Binder variants against an ABM domain-containing protein

Target, an ABM domain-containing protein: MESARLDVLSGREEDFLAAFTEARPLIAVQPGFRSLELRRCLDEGRGSRFLLQVEWETLADHTEGFRRSAEYERWRTLLHPYYSPFPEVEHYGEPVLTA

Starting minibinder: QAFREQMRSARRHIRRLERLLRRMERQARSRSQRRQARQLRRRFRRTKRRLQRLLRRMRQQGGASEEQEQLFWKYYFGLEDIQDDYYLYRHRNQ

The predicted pose of the binder on its target:
Amino acid sequence: MESARLDVLSGREEDFLAAFTEARPLIAVQPGFRSLELRRCLDEGRGSRFLLQVEWETLADHTEGFRRSAEYERWRTLLHPYYSPFPEVEHYGEPVLTA
Amino acid sequence: QAFREQMRSARRHIRRLERLLRRMERQARSRSQRRQARQLRRRFRRTKRRLQRLLRRMRQQGGASEEQEQLFWKYYFGLEDIQDDYYLYRHRNQ
């Protein structure tokens, strides 16, 4: 699982969501893509923060597949103007515990 | 004016990458690791110098042309590429 905290420019949240909607097909067609969730932070004063979580079949599908694709070039052109700062991406394995 | 926040973000990103790449070079143990670290650090220095020069020009002008904005994003994405290569290096060399 890929996880990224997205800090969107204050006042640009709706423009970001529209751009993200336009960008979704770029990632959805990628080999190894399984699912994507975008959630908005509920904490007071942090409504410009989102959590992006993407499931990939393998880590390489993300890091070597998508990140090196022509679709990724368009993805980052559409979305990076809305971020401040540059997002950090973390990768997580299968659950070690479930309830 | 609209991307002044992005210009500040670029400065923070430069500082962060510089710290990561210095640590990478200090921690390199093999000849192959040292070679990879030096190559990545050279790419970073070139991209950093170009971006810093561009940021200075845009500040002095009080704005950016369309061409300068495109060039800013080219260098900004170059930093992302360097960061990606750093994380790949780290995964290989745990």

All structures and outcomes below were computed, and none was confirmed by experiment.

1. E80S replaced a glutamate in binder helix 3 that formed salt bridges with target Arg67 and Arg76, hydrogen-bonded to Tyr72 and His80, and lay against Phe86. Predicted binding was essentially unchanged, and the starting design remained the template. Serine kept the His80 and Phe86 contacts, while binder Asp85 picked up target Arg67, perhaps offsetting the lost charge pairs.

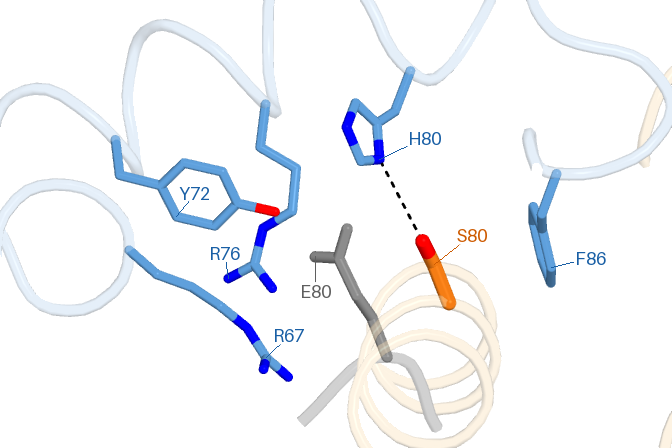
E80S near target Arg67, Tyr72, Arg76, His80 and Phe86, with the old side chain gray, the new one orange and target residues blue. These views use one predicted model apiece and draw its polar contacts as dashes; the text follows the consensus of the predictions, so the two can differ.

2. E80P+L88G changed the same glutamate and a helix 3 leucine that only grazed target Thr63 and Arg68. The variant was predicted to bind far more weakly and was discarded. No reliable pose emerged. Proline and glycine both tend to destabilize helices, so either may have disturbed helix 3.

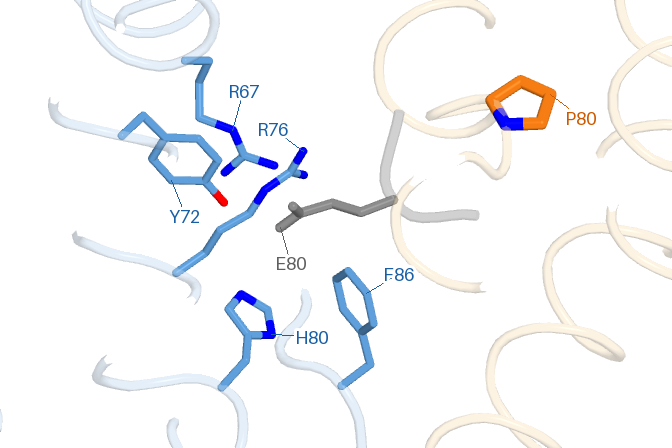
E80P laid onto the template's pose, near target Arg67, Arg76, His80 and Phe86.

3. F77Y+E80Q paired an amide at position 80 with a hydroxyl on binder Phe77, whose ring rested against target Arg76, Thr77 and His80. This variant underperformed in silico, and its placement on the target was uncertain. Since serine had shown the charge at 80 to be dispensable, suspicion fell on the tyrosine or on glutamine's fit.

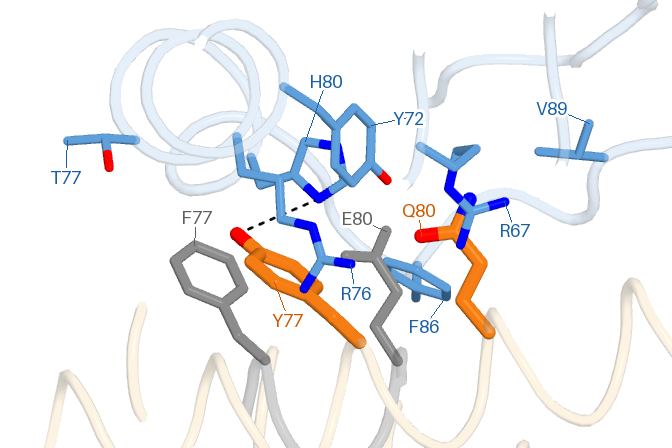
F77Y+E80Q near target Arg67, Tyr72, Arg76, Thr77, His80 and Phe86.

4. Q6F+D84W made two polar binder residues aromatic. Gln6, in helix 1, had hydrogen-bonded to the backbone of target Pro81 and Tyr83, and Asp84, in helix 3, had paired with target Arg67. The variant was expected to bind about as well as the template, which stayed. The phenylalanine met target Leu9 and Pro81, and the tryptophan met His62, Arg67 and Val89 and hydrogen-bonded to Tyr72. New packing may have balanced the lost polar bonds.

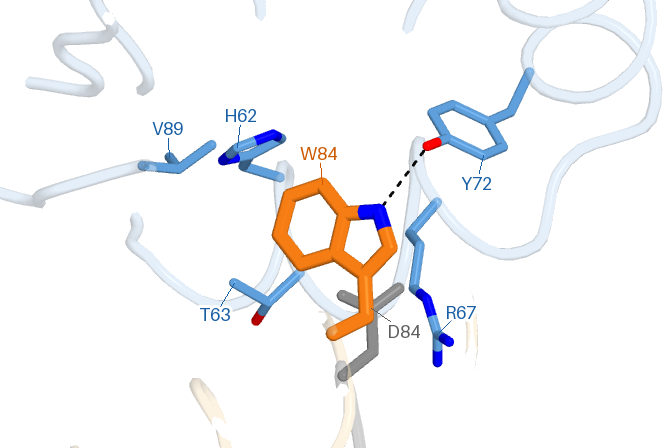
D84W near target His62, Thr63, Arg67, Tyr72 and Val89.

5. Q6R+F77Y altered the binder glutamine that held the target backbone and the ring beside target Arg76, Thr77 and His80. A weaker binder was expected, and the variant was dropped without yielding a dependable pose. Tyrosine at 77 had now appeared in two weaker variants, hinting that its hydroxyl fitted poorly, though it was never tested alone.

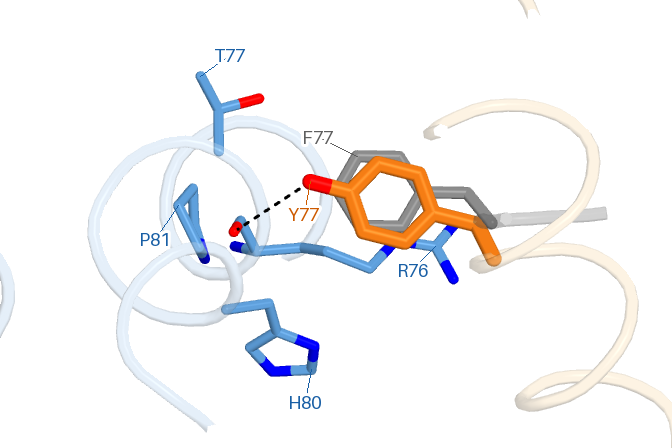
F77Y near target Arg76, Thr77, His80 and Pro81.

6. R12P+W73F replaced binder Arg12, hydrogen-bonded from helix 1 to target Ser84, and binder Trp73, which covered target His80 and Pro81 from helix 3. The variant performed on a par with the template in silico and was not adopted. The pose shifted, and neither new residue held a steady contact. Neither old side chain seemed essential, though the contacts did not explain why a helical proline was tolerated.

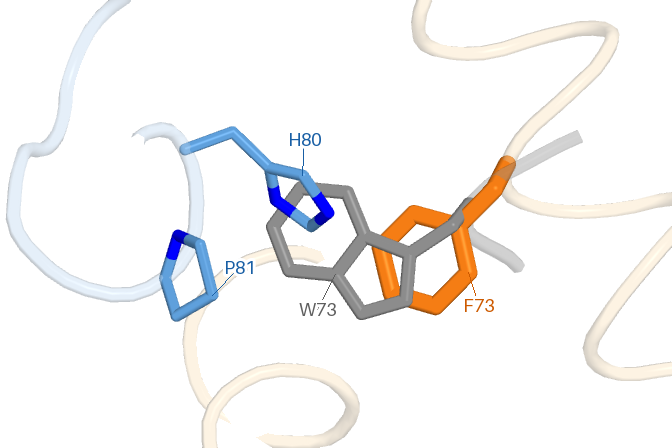
W73F near target His80 and Pro81.

7. E5R+Y87F reversed the charge of binder Glu5, which touched target Leu9, and removed the hydroxyl from binder Tyr87, which had no lasting target contact. Predicted to bind more tightly, this variant became the template. The arginine stayed on Leu9, the phenylalanine settled against target Glu88, and binder Arg90 formed a salt bridge with that glutamate. Binder Glu80 lost its bonds to target Arg67 and Tyr72. Better engagement of Glu88 may have helped, but neither replacement could be credited alone.

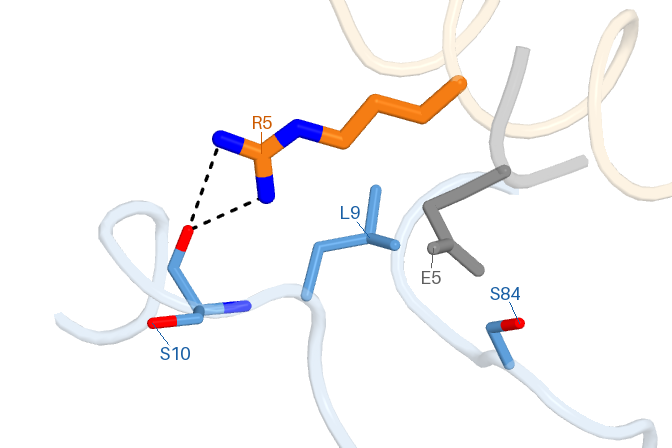
E5R near target Leu9, Ser10 and Ser84.

8. A2M lengthened an alanine at the start of binder helix 1 that touched only target Pro81. The variant outperformed the template in silico and took its place. Methionine reached target Leu9, Arg12, Pro81 and Tyr82. Its flexible, nonpolar side chain probably covered a patch that alanine was too short to fill.

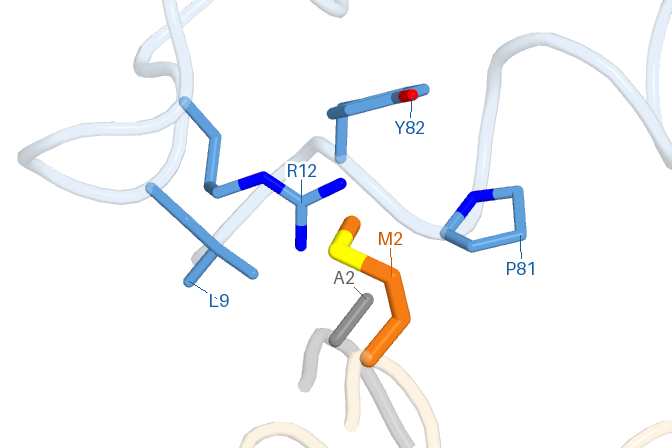
A2M near target Leu9, Arg12, Pro81 and Tyr82.

9. H13W+F77Q enlarged binder His13, which lay along target Ser84, Pro85 and Phe86, and put an amide in place of binder Phe77, then against target Arg76 and Pro81. The variant was expected to be a much weaker binder and was set aside. It had no trustworthy pose. Tryptophan may have crowded the target loop, or glutamine may have been a poor substitute for a flat ring.

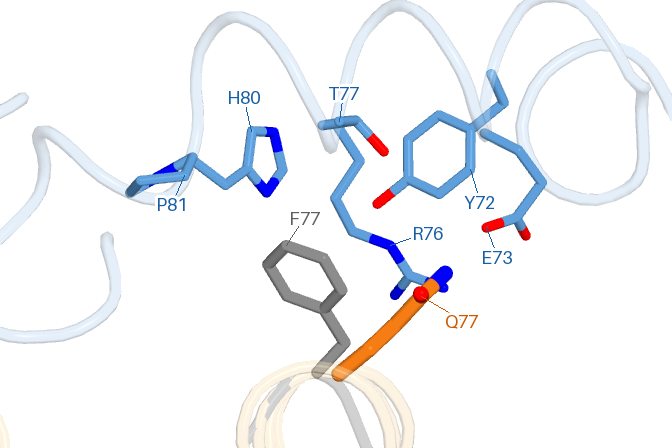
F77Q laid onto the template's pose, near target Arg76, Thr77, His80 and Pro81.

10. Y76K+H91R put positive charges in binder helix 3, where Tyr76 leaned on target Phe86 and His91 brushed target Leu59 and His91. The variant was predicted to bind far more tightly and became the template. Both new side chains made only glancing contact, so their own interactions did not explain the gain. Elsewhere, binder Arg5 and Ser9 gained hydrogen bonds to target Ser10 and Ser84, respectively, and binder Trp73 packed against target His80, suggesting a better overall seating.

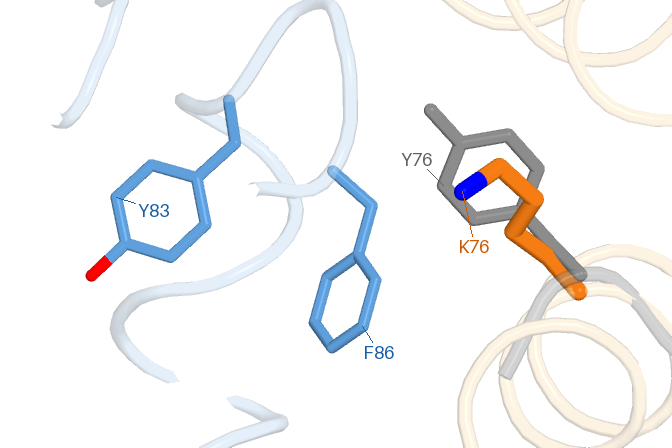
Y76K near target Tyr83 and Phe86.

11. F77H exchanged the binder ring resting on target Arg76 and His80 for a smaller, polar one. In silico it made little difference, and phenylalanine was retained. Histidine kept the Arg76 contact, suggesting that a compact, flat ring sufficed here even when polar.

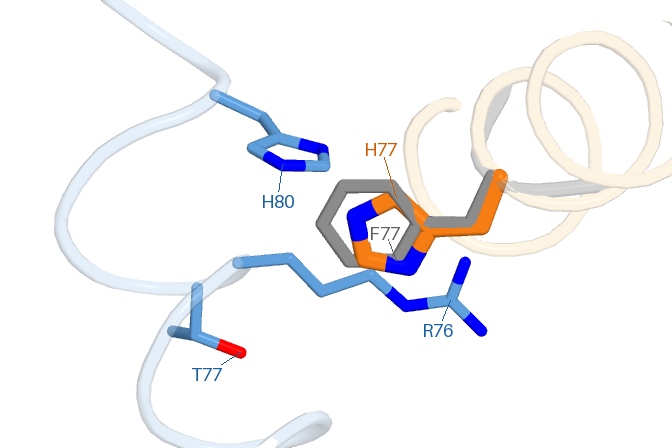
F77H near target Arg76, Thr77 and His80.

12. D81I replaced a binder aspartate in helix 3 that formed a salt bridge with target Arg76 and, through its backbone, a hydrogen bond with target Arg67. This variant underperformed by a wide margin in silico. Isoleucine still touched Arg76 but could not pair with its charge, and the salt bridge from binder Asp85 to Arg67 also vanished. An acid near these arginines appeared important, and the aspartate stayed.

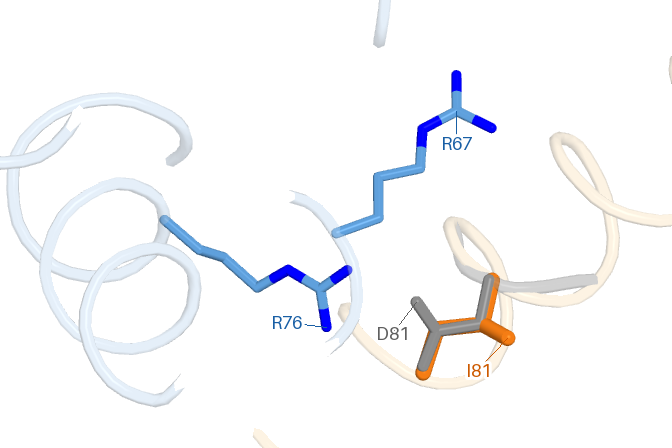
D81I near target Arg67 and Arg76.

13. D84N neutralized a binder aspartate that lay against target Arg67 and Phe86 and formed a salt bridge with the arginine. The variant was expected to be about as strong a binder, so the template stood. Asparagine kept both packing contacts, although Arg67 lost its salt bridges to binder positions 84 and 85. Shape seemed to matter more than charge at 84.

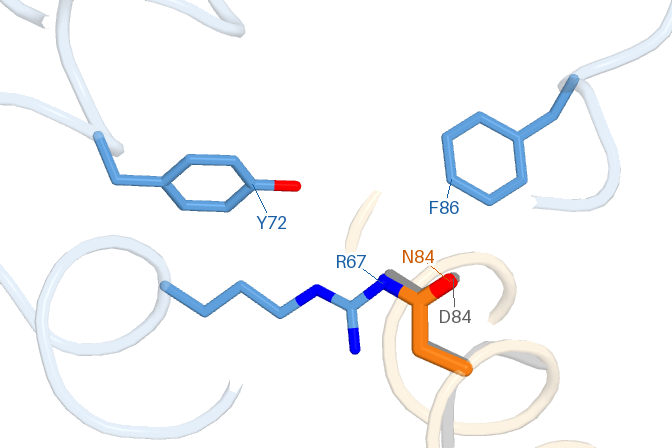
D84N near target Arg67, Tyr72 and Phe86.

14. Q6I+D81W removed binder Gln6's hydrogen bonds to the backbone of target Pro81 and Tyr83, along with the acid facing target Arg76. Much weaker binding was predicted, with no credible pose, and neither replacement was kept. Given the result of D81I, losing the aspartate could have been enough, leaving isoleucine's effect unresolved.

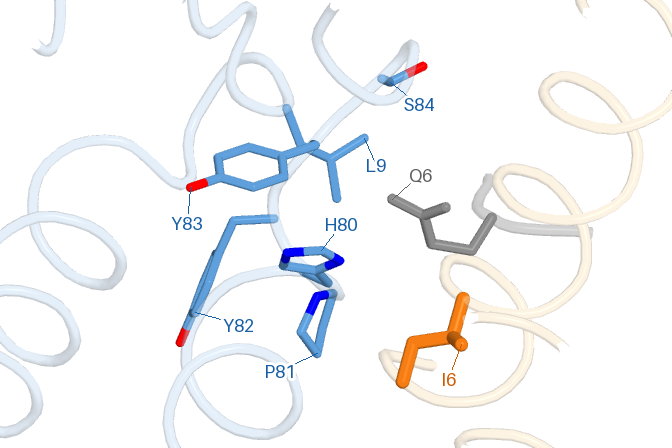
Q6I near target Leu9, Pro81, Tyr82 and Tyr83.

15. E80R+F87Y reversed the charge of binder Glu80, now hydrogen-bonded to target His80 and lying against Phe86, and restored the hydroxyl on binder Phe87, which rested on target Glu88. The variant fell far below the template in silico. The new arginine bonded to the backbone of target Pro87 but sat close to the positive Arg67, while the tyrosine only skimmed Glu88. Repulsion and looser packing may both have contributed.

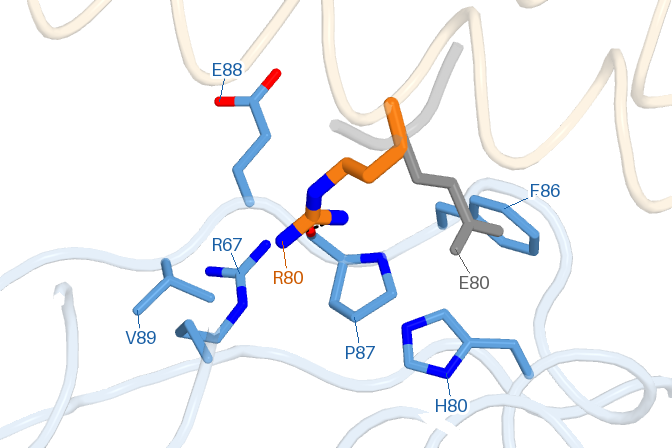
E80R near target Arg67, His80, Phe86 and Pro87.

16. D84W, this time alone, replaced the binder aspartate against target Arg67 and Phe86. It was predicted to bind more weakly and was not carried forward. Tryptophan spread over target His62, Thr63, Arg67 and Val89 but left Phe86, and binder Gln83 and Phe87 lost their holds on target Pro87 and Glu88. Its bulk may have displaced helix 3, a cost that a different template or Q6F could have masked in variant 4.

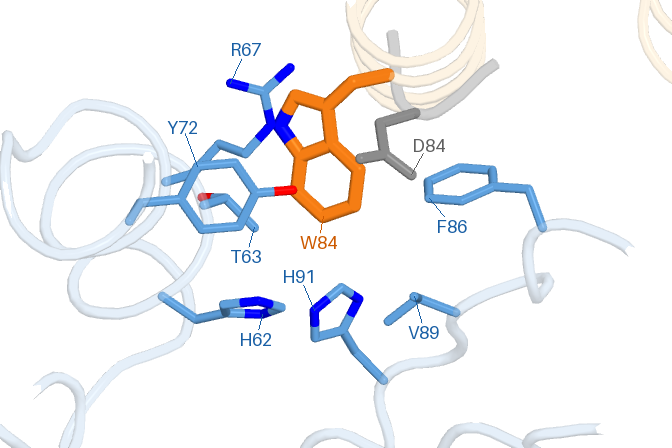
D84W near target His62, Thr63, Arg67, Phe86 and Val89.

17. H13Y+D85E enlarged the binder histidine on target Phe86 and lengthened the aspartate paired with target Arg67. The variant was expected to be a weaker binder, leaving the template in place. Tyrosine still met Phe86, but glutamate found no steady partner, and binder Arg12 lost its hydrogen bond to target Ser84. Because variant 13 had lost the same salt bridge harmlessly, the larger ring was a plausible, unproven cause.

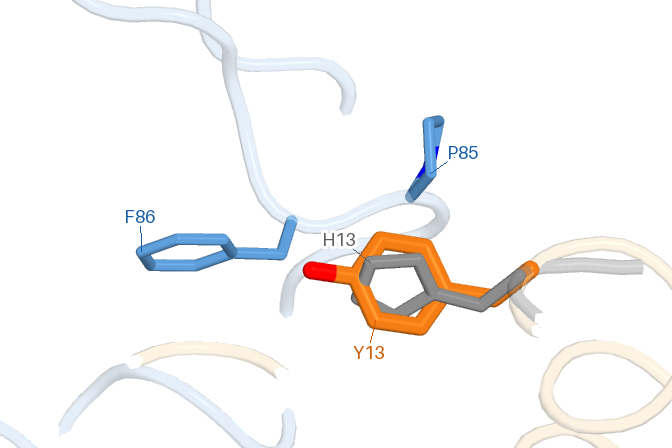
H13Y near target Pro85 and Phe86.

18. F77L+E80D swapped the binder ring on target Arg76 and His80 for a branched side chain and shortened the glutamate on target His80 and Phe86. The variant underperformed in silico and was not kept. Both new residues preserved those contacts, yet binder Arg5, Arg12 and His13 lost their links to target Ser10, Ser84 and Phe86, respectively. Small changes in helix 3 may have unsettled helix 1.

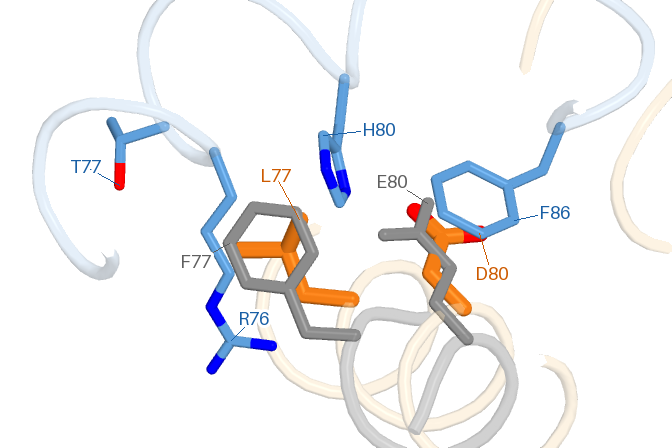
F77L+E80D near target Arg76, Thr77, His80 and Phe86.

The best design was variant 10, carrying A2M+E5R+Y76K+Y87F+H91R. It had a confidently modelled interface and was predicted to bind far more tightly than the starting design.

Its sequence: QMFRRQMRSARRHIRRLERLLRRMERQARSRSQRRQARQLRRRFRRTKRRLQRLLRRMRQQGGASEEQEQLFWKYKFGLEDIQDDYFLYRRRNQ

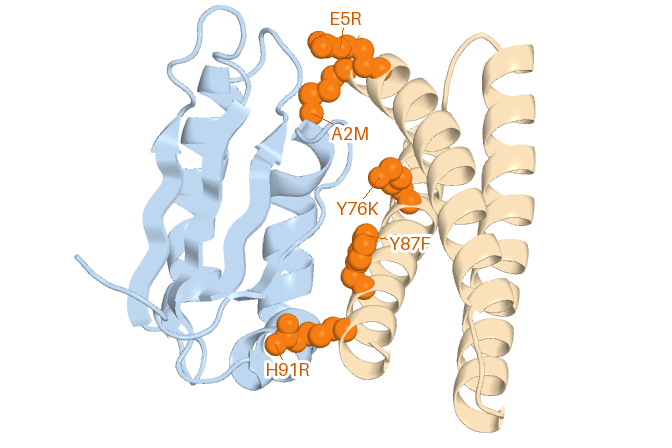
The final complex, with the target pale blue, the binder pale orange and side chains that differ from the start as orange spheres.

The predictions favored a binder that engaged this target with two helices. In helix 1, they favored a long nonpolar side chain at position 2, covering target Leu9, Pro81 and Tyr82. Binder Arg5, Gln6, Ser9 and Arg12 supplied hydrogen bonds around target Ser10 and the Pro81 to Ser84 stretch, though not all appeared essential. Histidine at 13 suited target Phe86, and both variants with larger rings there were predicted to be weaker.

In helix 3, the clearest preference was for aspartate at 81, facing target Arg76. Position 77 accepted phenylalanine or histidine, position 80 glutamate or serine, and position 84 aspartate or asparagine. Binder Phe87 and Arg90 engaged target Glu88. Lys76 and Arg91 together brought a large predicted gain despite little direct contact.

The predictions argued against nonpolar residues at binder position 81 and tryptophan at 84 in the best design. Less firmly, because these came in pairs, they also disfavored tyrosine at 77, a positive charge at 80 beside target Arg67, and proline or glycine in helix 3.